# Antibody Fv design against a DUF4318 protein

An arginine on a strand of the target, a DUF4318 domain-containing protein from Eubacteriales, lay where the starting antibody's heavy chain (HC) and light chain (LC) met. All structures and binding effects here were computed, not measured.

Target sequence: MKKELIIFQDTHPKNQTEIKKSIEHFCREHSLEYRFLPQKGAVCFYMDGEFYKTKIEKETLDGPAYWMIRCQCQPRAAKA

Starting Fv: VH: EVQLVESGGGLVQPGKSLKLSCEASGFKFKDYSMHWVRQAPGRGLESVAYIKSNGKTKKYADAVKGRFTVSRDNAKNLLFLQMNILKSEDTAMYYCARDENPHFYWGQGTMVTVSS VL: DIQMTQSPSSLPASLGDRVTINCQASQDIDGFLNWYQQKPGKAPKLLIYYADELADGVPSRFSGSGSGRDSSFTISSLESEDIGSYYCQQSLPFYTTFGPGTKLEIK

Residues are numbered sequentially along each chain, not by an antibody scheme. Each step was compared with the parent sequence, the best design up to that point.

## 1. HC S53Y and LC F32H

HC S53Y with LC F32H: a far worse predicted binder. Ser53 in CDR-H2 had grazed target Ser31, while Phe32 in CDR-L1 had rested against target Arg35, Phe36, Leu37 and Tyr46. The variant could not be placed reliably, and this step alone could not assign blame.

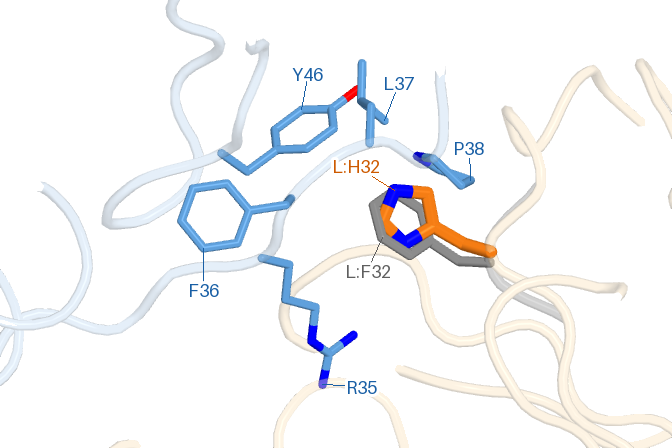
LC F32H near target Arg35, Phe36, Leu37 and Tyr46, with the old side chain gray, the new one orange and target residues blue. Here and below, any dashes link polar atoms that lie close in one sampled model; the text follows the consensus of the predictions, so the two can differ.

## 2. HC T57K and LC D30E

Binding-wise, the HC T57K, LC D30E variant was predicted to be greatly improved. In CDR-H2, Thr57 had lacked a stable partner, whereas lysine formed a salt bridge with target Glu33. In CDR-L1, the longer Glu30 kept aspartate's hydrogen bond to target Tyr46 and salt bridge with Arg76, and added packing against Tyr46. An unfavorable approach of HC Asp99 to target Glu33 also disappeared. Either mutation may have driven the gain, and both entered the parent sequence.

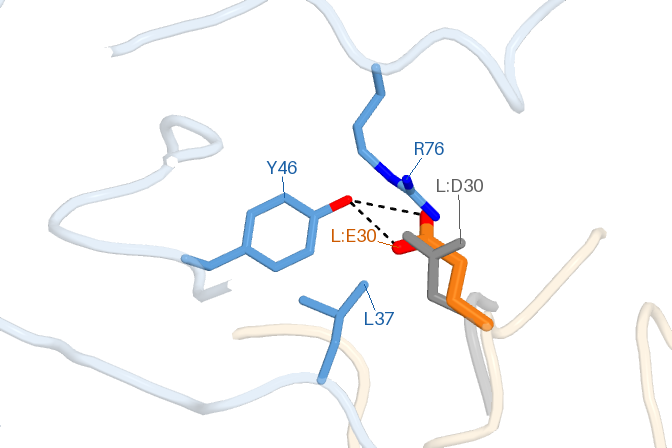
LC D30E with target Leu37, Tyr46 and Arg76.

## 3. HC S53Y

In the HC S53Y variant, the binder's modelled hold on the target was far weaker. Again no reliable complex emerged, so this mutation alone was enough to do the damage. The space beside target Ser31 probably suited a small serine but not an aromatic ring.

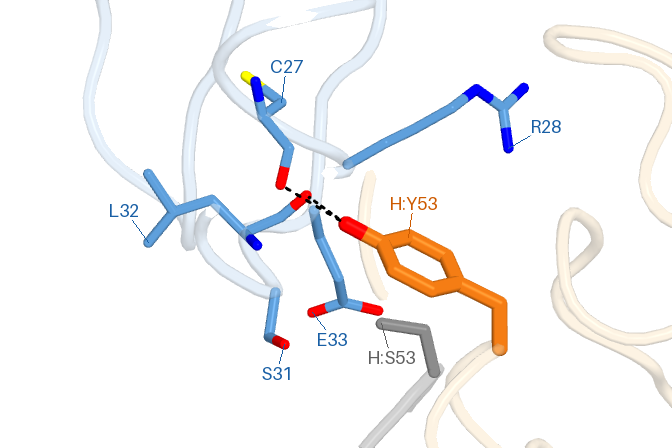
HC S53Y with target Arg28, Ser31, Leu32 and Glu33.

## 4. HC D31Y

Predicted binding of the target after HC D31Y improved. Asp31 in CDR-H1 had lain against Arg28 on a target helix. Tyrosine kept that contact and added a hydrogen bond to neighboring Glu29, an acid that aspartate would tend to repel. The mutation was carried forward.

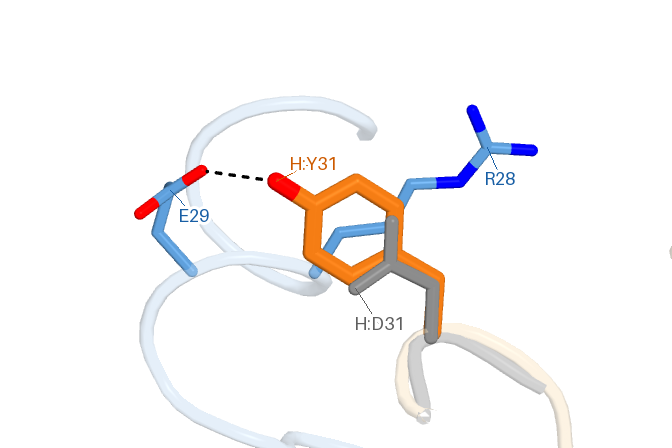
HC D31Y with target Arg28 and Glu29.

## 5. LC F32L and P93L

LC F32L with P93L: a better binder by prediction. Of the four target contacts of Phe32, leucine kept only Arg35. In CDR-L3, Pro93 had touched target Arg35 and Tyr46, while Leu93 reached Ala80 instead. LC Leu92 now met target Tyr46, and HC Asn101 gained a hydrogen bond to Tyr34. The benefit may have come from this resettling, and both mutations were kept.

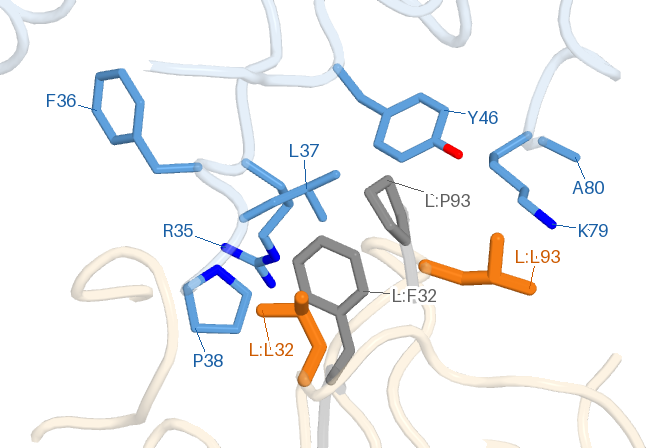
LC F32L and P93L with target Arg35, Phe36, Leu37, Tyr46 and Ala80.

## 6. HC Y32F and LC S91K

Binding-wise, the HC Y32F, LC S91K variant was severely impaired in the model. Without its hydroxyl, HC position 32 still touched target Arg28 but lost its hydrogen bond there. Lys91 in CDR-L3 retained serine's backbone hydrogen bond to target Arg35, yet brought a positive charge close to it. Both effects were plausible penalties.

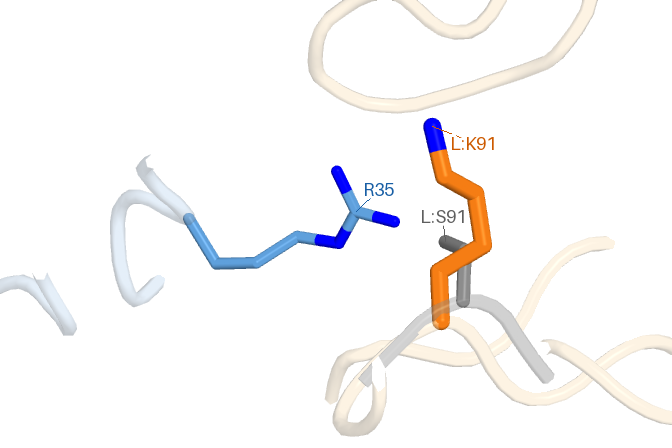
LC S91K with target Arg35.

## 7. HC N54D

In the HC N54D variant, the binder's predicted hold was about the same. Both amide and acid rested against target Ser31, suggesting that this CDR-H2 position tolerated either. The parent sequence kept asparagine.

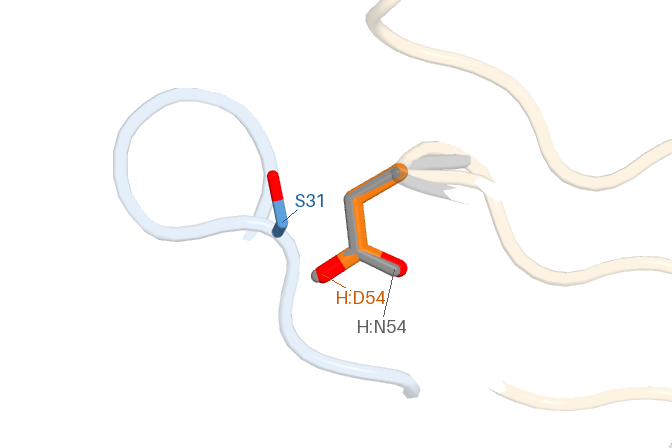
HC N54D with target Ser31.

## 8. HC Y50F and N101P

Computed binding after HC Y50F and N101P deteriorated sharply. In CDR-H2, phenylalanine touched target Glu33 but could not supply tyrosine's hydrogen bond, and the HC Lys57 salt bridge vanished too. In CDR-H3, proline gave only packing where Asn101 had hydrogen-bonded to target Tyr34 and Arg35. Packing apparently could not replace these polar contacts.

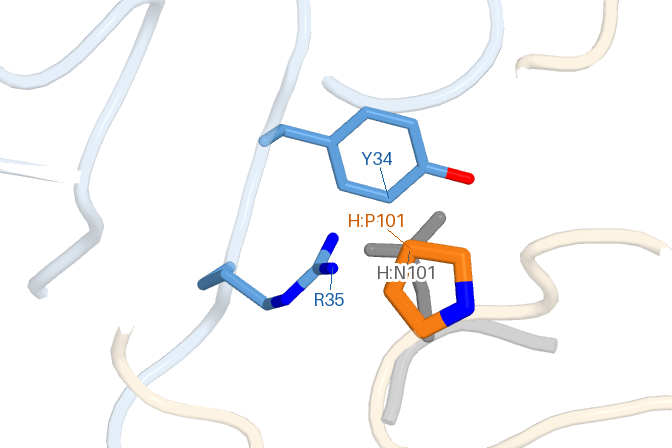
HC N101P with target Tyr34 and Arg35.

## 9. HC Y50F and LC Y50D

HC Y50F with LC Y50D: a much worse modelled binder. The HC hydrogen bond to target Glu33 was again lost. In CDR-L2, Tyr50 had hydrogen-bonded to the backbone of target Phe36 and covered Phe36 and Pro38, but the short aspartate reached only Pro38. Either loss could have mattered.

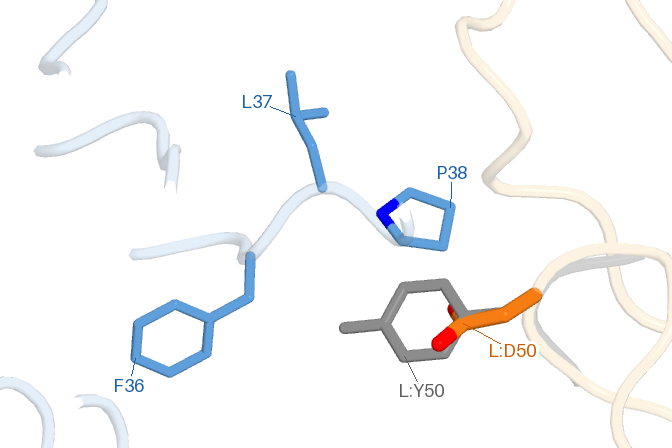
LC Y50D with target Phe36, Leu37 and Pro38.

## 10. HC Y31F and LC G31P

Binding-wise, the HC Y31F, LC G31P variant was predicted to be impaired. HC Phe31 stayed against target Arg28 but lost Glu29, consistent with a role for the tyrosine hydroxyl. In CDR-L1, proline settled against target Leu37 and Pro38, where glycine had only brushed Pro38. However, neighboring LC Glu30 lost its hydrogen bond to target Tyr46, so proline may have shared the cost.

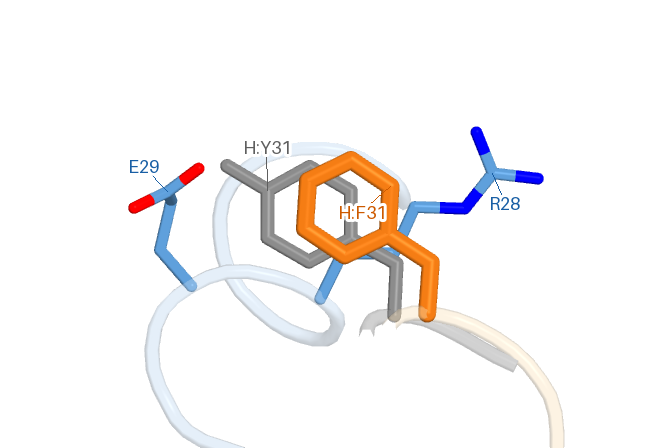
HC Y31F with target Arg28 and Glu29.

## 11. HC D99G and LC S91P

In the HC D99G, LC S91P variant, the binder's computed hold was much weaker, with no dependable binding mode. Both original residues had held target Arg35: Asp99 in CDR-H3 by a salt bridge, and Ser91 through its backbone. Glycine removed the countercharge, and proline may have distorted CDR-L3.

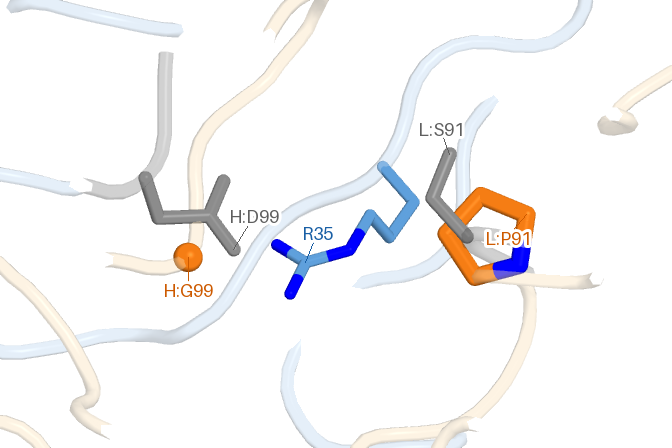
LC S91P and HC D99G with target Arg35.

## 12. LC G31E

Predicted binding after LC G31E remained comparable. Glutamate made fuller contact with target Pro38 than glycine had, but two salt bridges were lost: HC Lys52 to target Asp48, and LC Glu30 to target Lys79. Gains and losses may have cancelled, and glycine stayed.

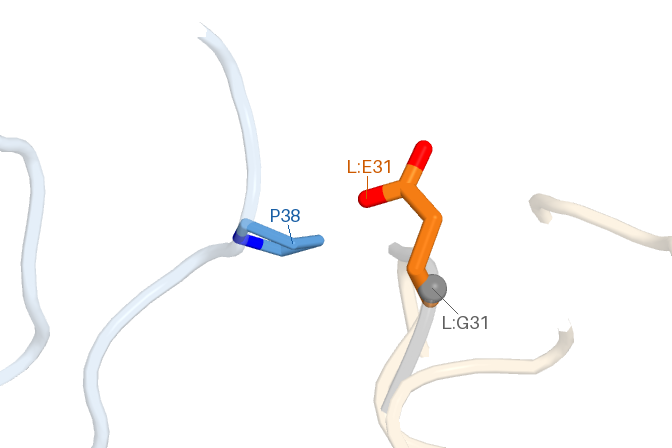
LC G31E with target Pro38.

## 13. LC E30G and G31S

LC E30G with G31S: a far worse binder in the model. Gly30 gave up all of glutamate's contacts with target Tyr46, Arg76 and Lys79, while Ser31 leaned on Pro38. Since position 31 had tolerated a larger residue, losing the acid was the likelier cause.

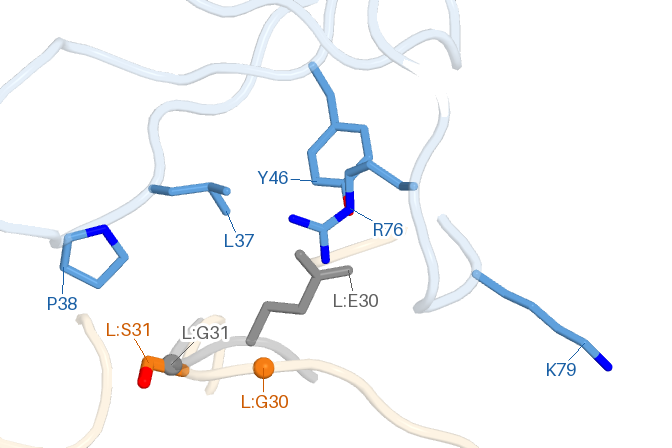
LC E30G and G31S with target Pro38, Tyr46, Arg76 and Lys79.

## 14. LC A51D

Binding-wise, the LC A51D variant was essentially unchanged by prediction. Neither side chain at this CDR-L2 position engaged the target consistently, so the added charge probably had nothing to act on. Alanine was retained.

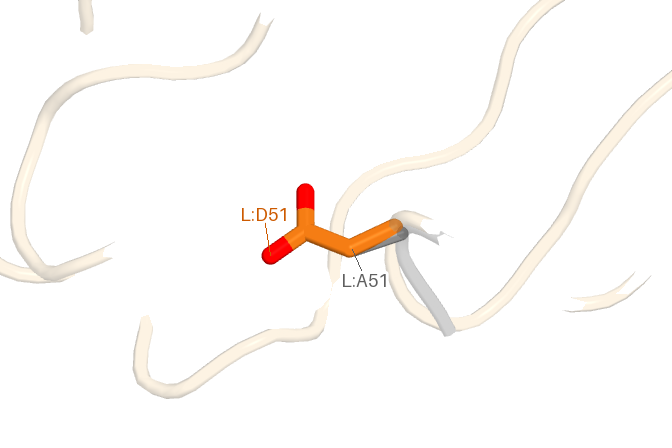
LC A51D, with no target residue close enough to be drawn.

## 15. HC N101W and P102W

In the HC N101W, P102W variant, the binder's expected hold was far weaker. Trp101 hydrogen-bonded to target Glu24 and lay against Tyr34 and Phe36, but gave up asparagine's hydrogen bonds to Tyr34 and Arg35. Pro102 had skimmed target Arg35, whereas Trp102 found no lasting partner. Two large rings probably fitted CDR-H3 poorly.

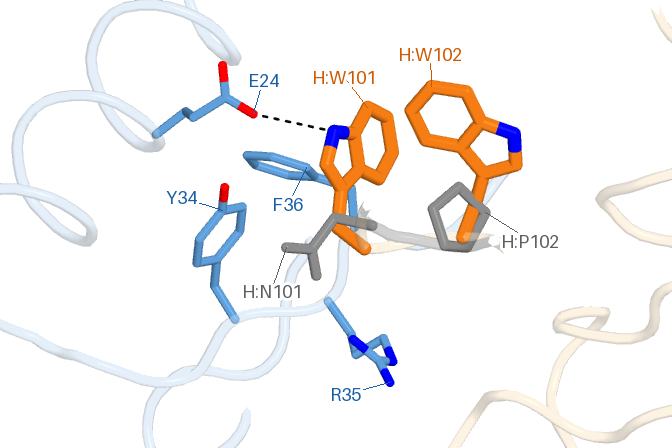
HC N101W and P102W with target Glu24, Tyr34, Arg35 and Phe36.

## 16. HC K52Y and LC T96Y

Modelled binding after HC K52Y and LC T96Y deteriorated. In CDR-H2, Tyr52 traded lysine's salt bridge with target Asp48 and hydrogen bond to the Ser31 backbone for hydrogen bonds to the backbone of Cys27 and Leu32. In CDR-L3, Tyr96 hydrogen-bonded to target Arg35, which threonine had hardly reached. These gains apparently did not offset the losses, which included the hydrogen bonds of HC Tyr31 and Tyr32 to the target helix.

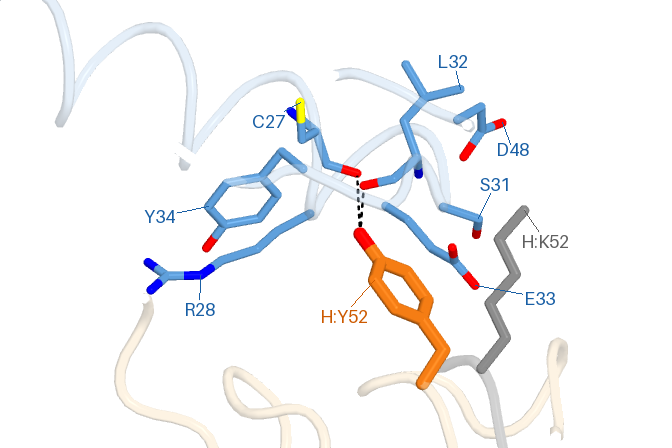
HC K52Y with target Cys27, Ser31, Leu32, Glu33 and Asp48.

## The final design

The best design came from step 5 and carried HC D31Y and T57K with LC D30E, F32L and P93L. It was predicted to bind far better than the starting Fv, with a confidently modelled interface.

Final Fv: VH: EVQLVESGGGLVQPGKSLKLSCEASGFKFKYYSMHWVRQAPGRGLESVAYIKSNGKKKKYADAVKGRFTVSRDNAKNLLFLQMNILKSEDTAMYYCARDENPHFYWGQGTMVTVSS VL: DIQMTQSPSSLPASLGDRVTINCQASQDIEGLLNWYQQKPGKAPKLLIYYADELADGVPSRFSGSGSGRDSSFTISSLESEDIGSYYCQQSLLFYTTFGPGTKLEIK

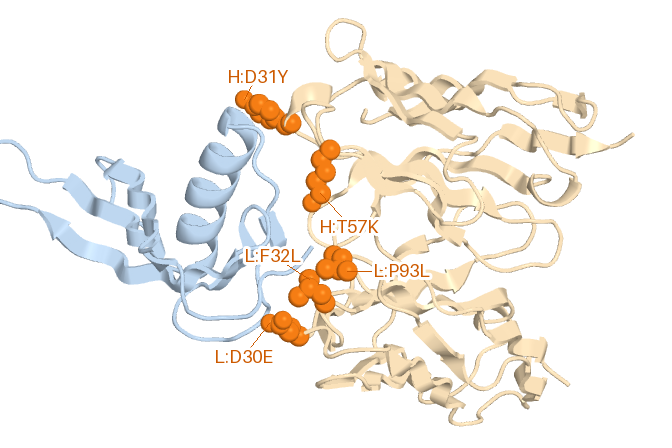
The final complex, with the target pale blue, the binder pale orange and side chains that differ from the start as orange spheres.

## What the target wants

The predictions favored surrounding target Arg35 with an acid at HC 99, asparagine at HC 101, serine at LC 91 and leucine at LC 32. They also favored complementary charges on either side: lysines at HC 52 and 57 for target Asp48 and Glu33, and glutamate at LC 30 for Arg76 and Lys79. Tyrosines at HC 31, HC 32, HC 50 and LC 50 supplied hydrogen bonds to target Glu29, Arg28, Glu33 and the Phe36 backbone, respectively.

The clearest thing to avoid was a bulky ring at HC 53. Evidence from paired mutations also argued against stripping those tyrosine hydroxyls, removing the acids, placing a positive charge beside target Arg35, or putting tryptophans at HC 101 and 102. The acids tried at HC 54, LC 31 and LC 51 were tolerated but brought no predicted gain.